Interviewer: The site on this Mobilization protein from Bacillota is mostly helical, with greasy side chains lying among polar and charged ones. How does a binder cover the first kind without burying the others unpartnered?

The target sequence is: MNVKSDEERKSKVLKVRLNDSEFAKLKKYTEESGLRSMSEYIFNSILATPIIELTDEELAPDKARFKEIADRINSIAIQVNQTGNIYPEDMQEIRQGVEEISARLAEYQEKLESLAVTPQTFKAIVDKAHEDVRK

The starting design, a 74-residue minibinder, is: MEKAKEKLKEAKAMREIADRQFHRFERLYEEHGPGGGIDKEDALALLALLRDILGLNLEIVETLQEAQREAAEQ

Designer: That depends on the chemistry at each position. All the structures and outcomes here come from computation, and none has been checked by experiment. Each design makes one change to the binder and is compared with the reference, the best design so far.

Interviewer: What does M1L do?

Designer: It comes out far behind in the prediction. The binder's M1 sits in a loop at the start of the chain, with no lasting hold on the target, yet with leucine the complex cannot be modelled reliably. The contacts don't explain this.

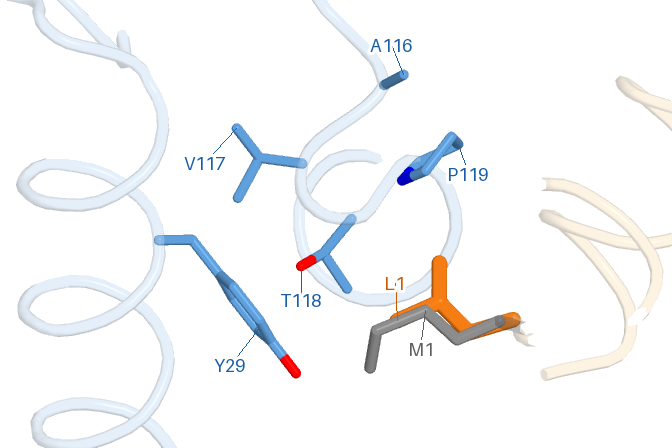
M1L, laid onto the earlier design's pose near target Y29 and A116 to P119, with the old side chain gray, the new one orange and target residues blue. These views use one predicted model apiece and draw its polar contacts as dashes; a bond that most other predictions lack is treated as absent in the text.

Interviewer: And Q74N, at the other end?

Designer: The prediction is essentially unchanged, so the reference stays. Neither amide engages the target consistently from this terminal loop, so shortening the side chain probably costs nothing.

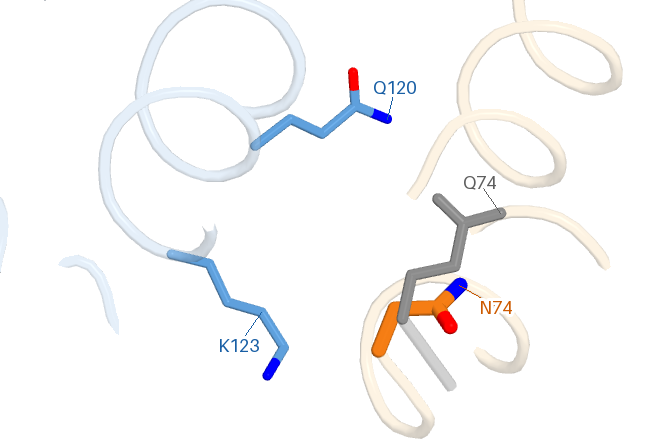
Q74N with target Q120 and K123.

Interviewer: What about V61I, in the binder's second helix?

Designer: It is predicted to weaken binding. Valine rests against target F66 and L105, whereas isoleucine meets L59 and Y108 instead. Elsewhere, binder I38 picks up target I86, and binder R15 stops lying against Q109. I infer that even one extra carbon alters the fit in this nonpolar patch.

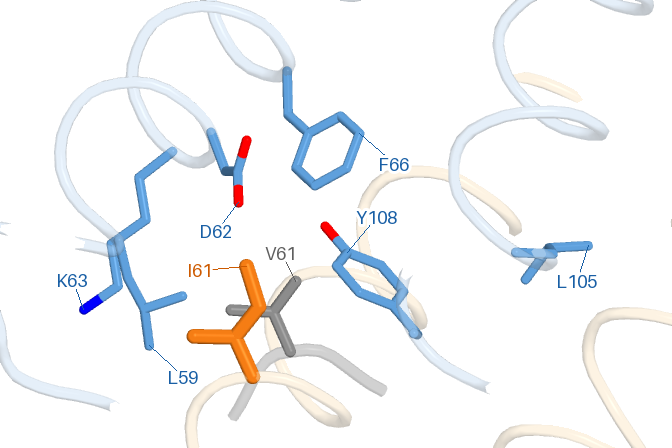
V61I with target L59, F66, L105 and Y108.

Interviewer: How does Q65I fare?

Designer: It comes out behind in the prediction. From the second helix, glutamine touches target L54 and L59 and hydrogen-bonds to the L54 backbone and to D56. Isoleucine keeps only L59, and binder R15 also loses target A106. A hydrocarbon side chain cannot replace those hydrogen bonds, which is the likely cost.

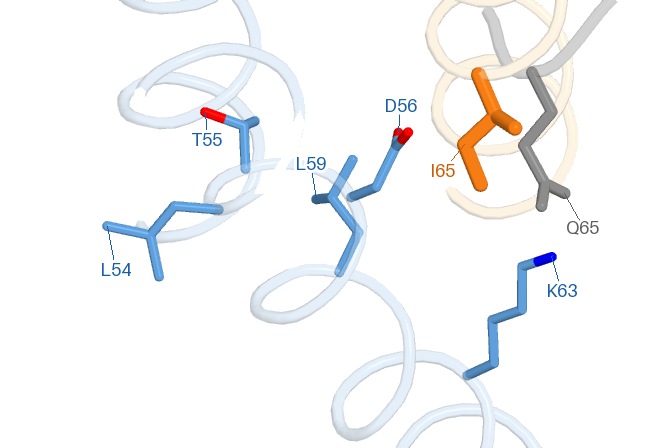
Q65I with target L54, D56 and L59.

Interviewer: And Q65F?

Designer: Predicted binding is much weaker, and no dependable arrangement of the complex emerges. Phenylalanine also lacks the amide that pairs with the target's backbone and D56, and its rigid ring may be harder still to accommodate.

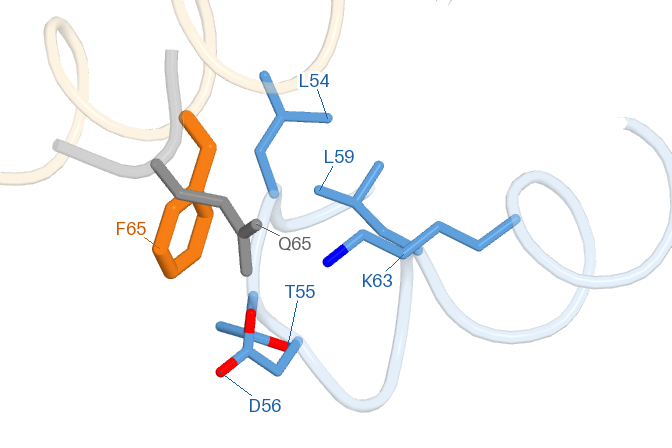
Q65F with target L54, D56 and L59.

Interviewer: What happens with L44F?

Designer: The prediction puts it behind the reference. At this second-helix position, both side chains touch target A77, V80 and N81, so the ring finds no new partner. Binder L8 gains target E113 and binder I38 gains I86, while binder R15 loses its packing against Q109. Leucine's shape may simply fit better, though the contacts don't settle it.

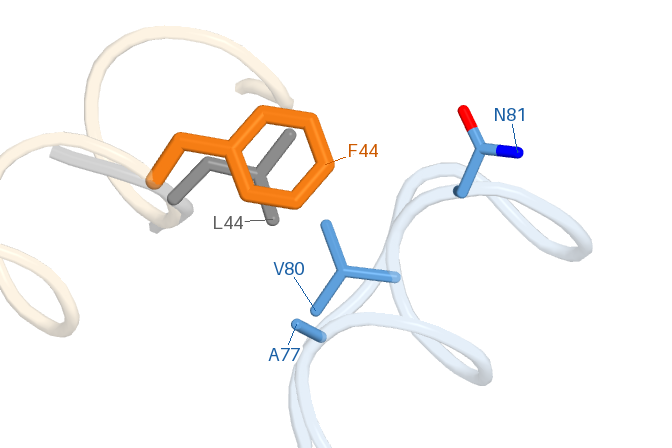
L44F with target A77, V80 and N81.

Interviewer: What about L47M, a turn further along?

Designer: It is predicted to weaken binding sharply. The binder's leucine nestles among target I73, I76, A77, I86 and M91, and with methionine the binder cannot be placed with any certainty. Both are hydrophobic, so I suspect this hollow prefers a compact, branched side chain to a long, flexible one.

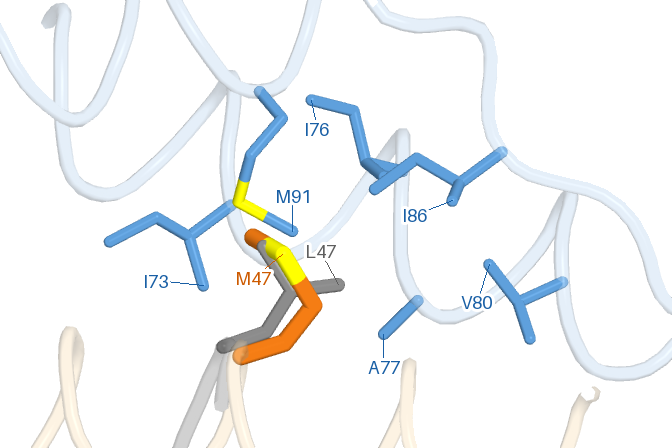
L47M with target I73, I76, A77, I86 and M91.

Interviewer: How does A43E do?

Designer: It falls far behind in the prediction. Alanine, in the second helix, touches target I86. Glutamate keeps that contact and adds a hydrogen bond to the I86 backbone, but it brings a charge into greasy surroundings. Stripping water from a carboxylate probably costs more than that bond repays.

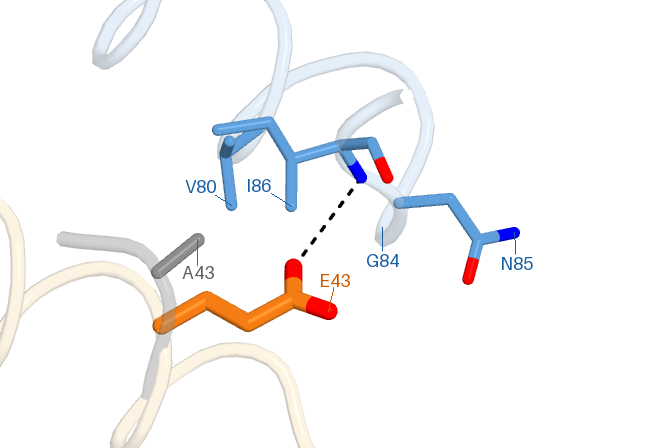
A43E with target V80, G84, N85 and I86.

Interviewer: And R15K, in the binder's first helix?

Designer: A large loss in binding is predicted, although the charge is the same. Arginine lies along target A106 and Q109 and hydrogen-bonds to Q109. Lysine retains only A106, while binder L8 gains target E113. The reach and flat, hydrogen-bonding tip of arginine seem to matter beyond its charge.

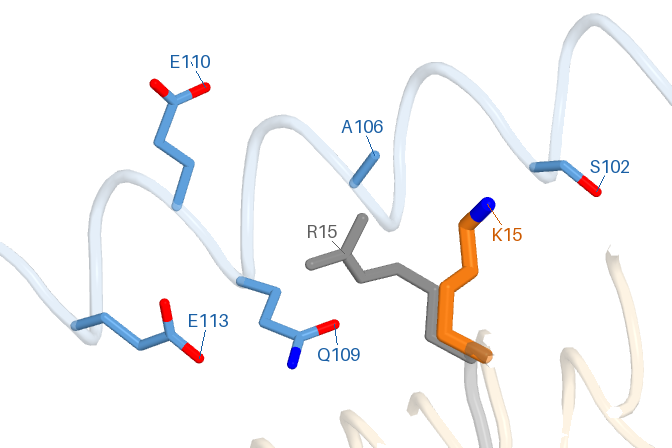
R15K with target A106, Q109 and E113.

Interviewer: What does L54A do?

Designer: It comes out far behind, with no trustworthy model of the complex. The binder's L54, midway along the second helix, sits against target F66, I69 and A70. A lone methyl group presumably leaves much of that hydrophobic surface uncovered.

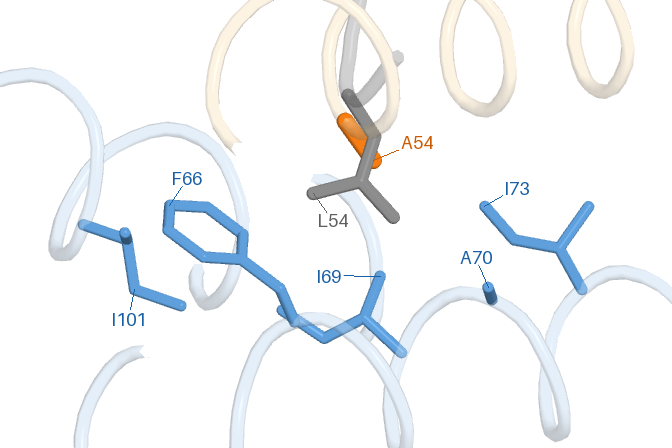
L54A with target F66, I69 and A70.

Interviewer: What about A43F?

Designer: It comes out ahead in the prediction and becomes the reference. Where alanine touches only target I86, phenylalanine also reaches I76, V80 and M91. Binder L47 gives up I86, and binder K40 loses its hydrogen bond to the target's N81 backbone, but the added hydrophobic burial apparently outweighs that. Taken with the glutamate result, this suggests room for bulk that is nonpolar.

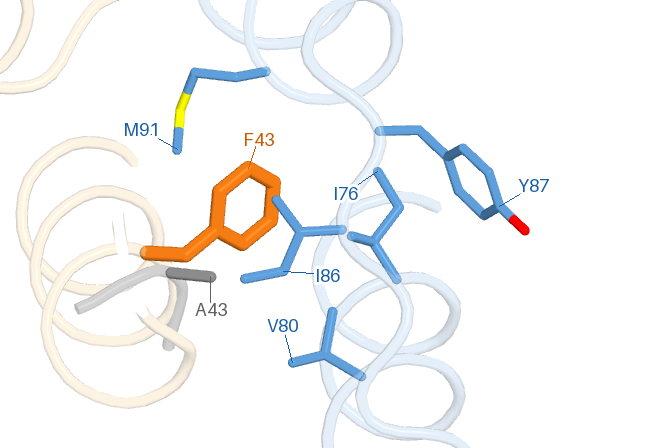
A43F with target I76, V80, I86 and M91.

Interviewer: With F43 in place, how does Q68Y fare?

Designer: It comes out about level in the prediction, so Q68 stays. Late in the second helix, glutamine hydrogen-bonds to the backbone of target I52 and L54. Tyrosine leans against target E53 and L54 instead, and binder L64 loses touch with target L54. The ring's packing may roughly offset what is given up.

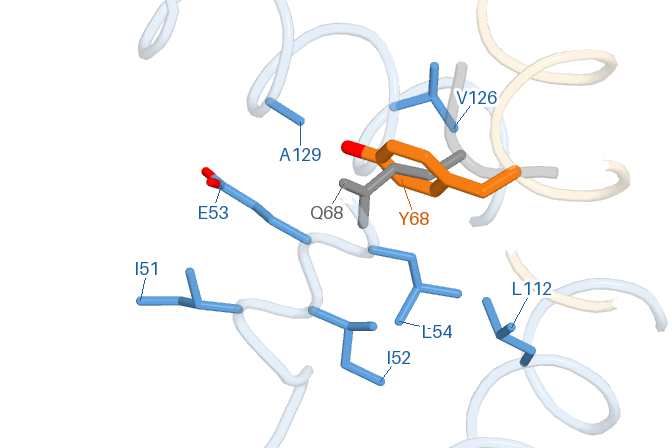
Q68Y with target I52, E53 and L54.

Interviewer: And K5M?

Designer: It is predicted to strengthen binding, and the reference now carries A43F+K5M. Lysine, early in the first helix, has no regular partner on the target, while methionine settles against T118, P119 and F122. Binder K12 also gains target E113, binder I60 gains Q109, and binder R15 hydrogen-bonds to Q109, though binder Q68 loses its bond to the I52 backbone. An uncharged, flexible side chain plausibly anchors this end against the target's proline and aromatic rings.

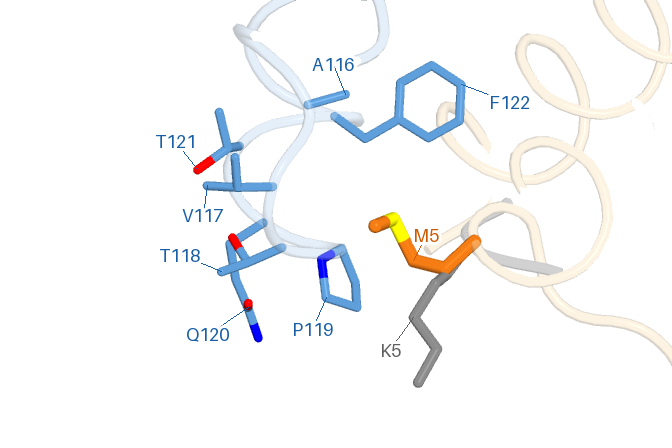
K5M with target T118, P119 and F122.

Interviewer: What happens with L8P?

Designer: Predicted binding drops steeply. The binder's leucine contacts target L112 and F122, whereas proline meets only Q109. Binder A4 and M5 both lose F122, and M5 loses P119, with gains at binder I38, K40 and L64 failing to compensate. Proline lacks the backbone NH that a helix needs, so it probably distorts this stretch as well as removing a hydrophobic contact.

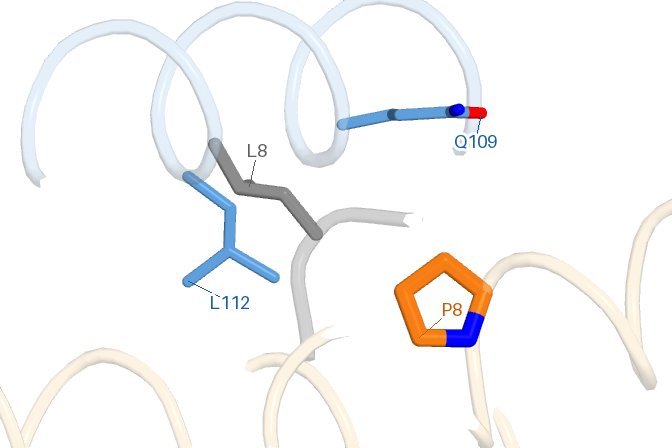
L8P, with the old binder laid onto the new pose, near target Q109 and L112.

Interviewer: How about L64A?

Designer: The prediction places it far behind. From the second helix, leucine fits against target L54, Y108 and Q109, while alanine only grazes target L54, L112 and L115. The binder moves: its M1 and A4 find new partners, but A4 leaves target F122 and M5 leaves T118 and P119. Leucine's bulk appears to help hold this end in register.

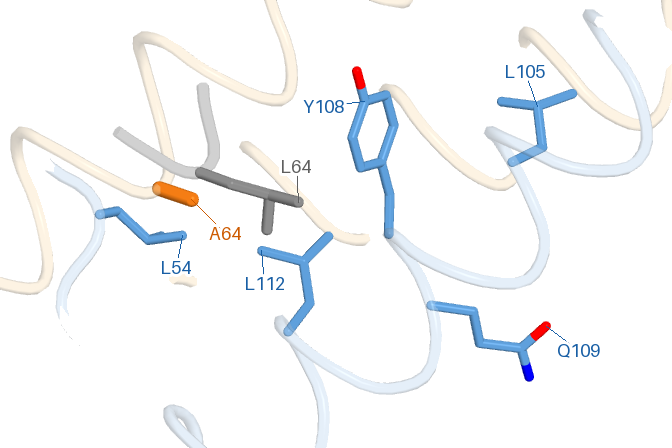
L64A with target L54, Y108, Q109 and L112.

Interviewer: And L54R?

Designer: It is predicted to weaken binding greatly, leaving the binder's placement uncertain. Arginine puts a charge where the binder's leucine meets target F66, I69 and A70. Together with the alanine result, that suggests the spot needs both size and nonpolar character.

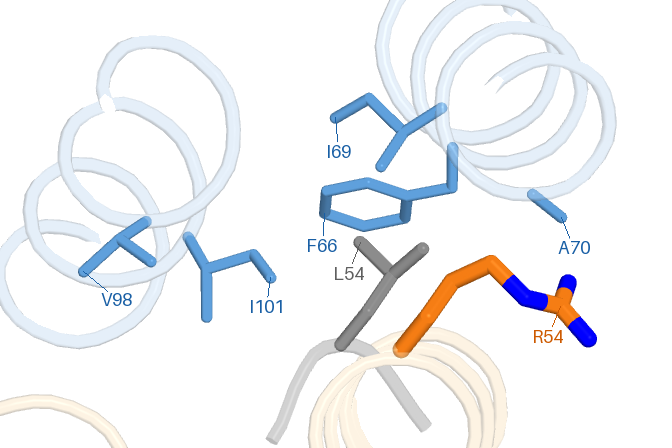
L54R with target F66, I69, A70 and I101.

Interviewer: What does A11P do?

Designer: It lands far behind in the prediction. The binder's A11 forms a backbone hydrogen bond with target Q109, while proline keeps no stable contact. The binder settles differently, its A4 and M5 losing target F122, even as its F22, Y29 and I38 gain M91, P88 and I86, respectively. As at position 8, proline likely disrupts the first helix.

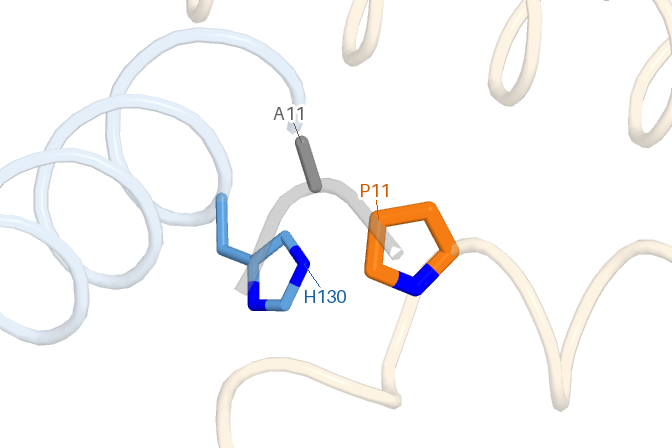
A11P, with the old binder laid onto the new pose, near target H130.

Interviewer: What about L44S?

Designer: It comes out far behind, and the modelled complex is unreliable. The binder's leucine covers target A77 and V80, which small, polar serine probably cannot do. With phenylalanine also behind, a medium-sized aliphatic side chain looks the closest fit.

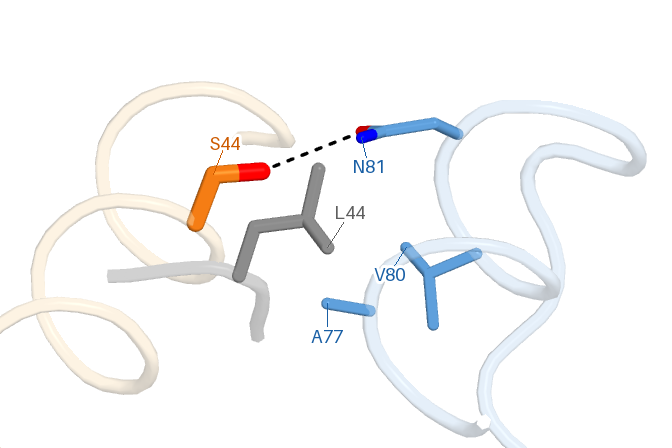
L44S with target A77, V80 and N81.

Interviewer: Which design is best overall?

Designer: The one carrying A43F+K5M. It is far ahead of the starting design in the prediction, and its interface is modelled with confidence.

Its sequence is: MEKAMEKLKEAKAMREIADRQFHRFERLYEEHGPGGGIDKEDFLALLALLRDILGLNLEIVETLQEAQREAAEQ

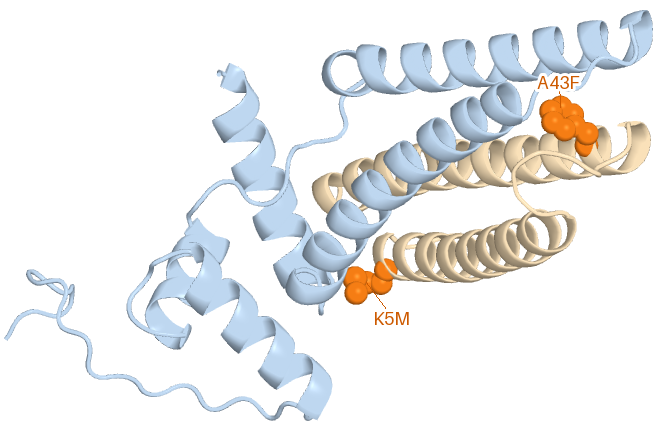
The whole final complex, with the target pale blue, the binder pale orange and the changed side chains, M5 and F43, as orange spheres.

Interviewer: So what does this target want from a binder?

Designer: The predictions favor a long hydrophobic stripe on the binder's second helix. It has an aromatic ring at 43, facing target I76, V80, I86 and M91, leucines at 44, 47, 54 and 64, and valine at 61. On the first helix, they favor methionine at 5 and leucine at 8, around target F122.

They also favor particular polar partners: arginine at binder position 15 for target Q109, and glutamine at 65 for target D56 and the L54 backbone. Binder positions 68 and 74 tolerate the changes tried, while the sensitivity of position 1 remains unexplained.

What the predictions disfavor is charge at binder positions 43 and 54, small side chains at 44, 54 and 64, proline in the first helix, and nonpolar replacements for Q65. Even conservative swaps at 15, 47 and 61 fall behind, so shape seems to count as much as chemical class.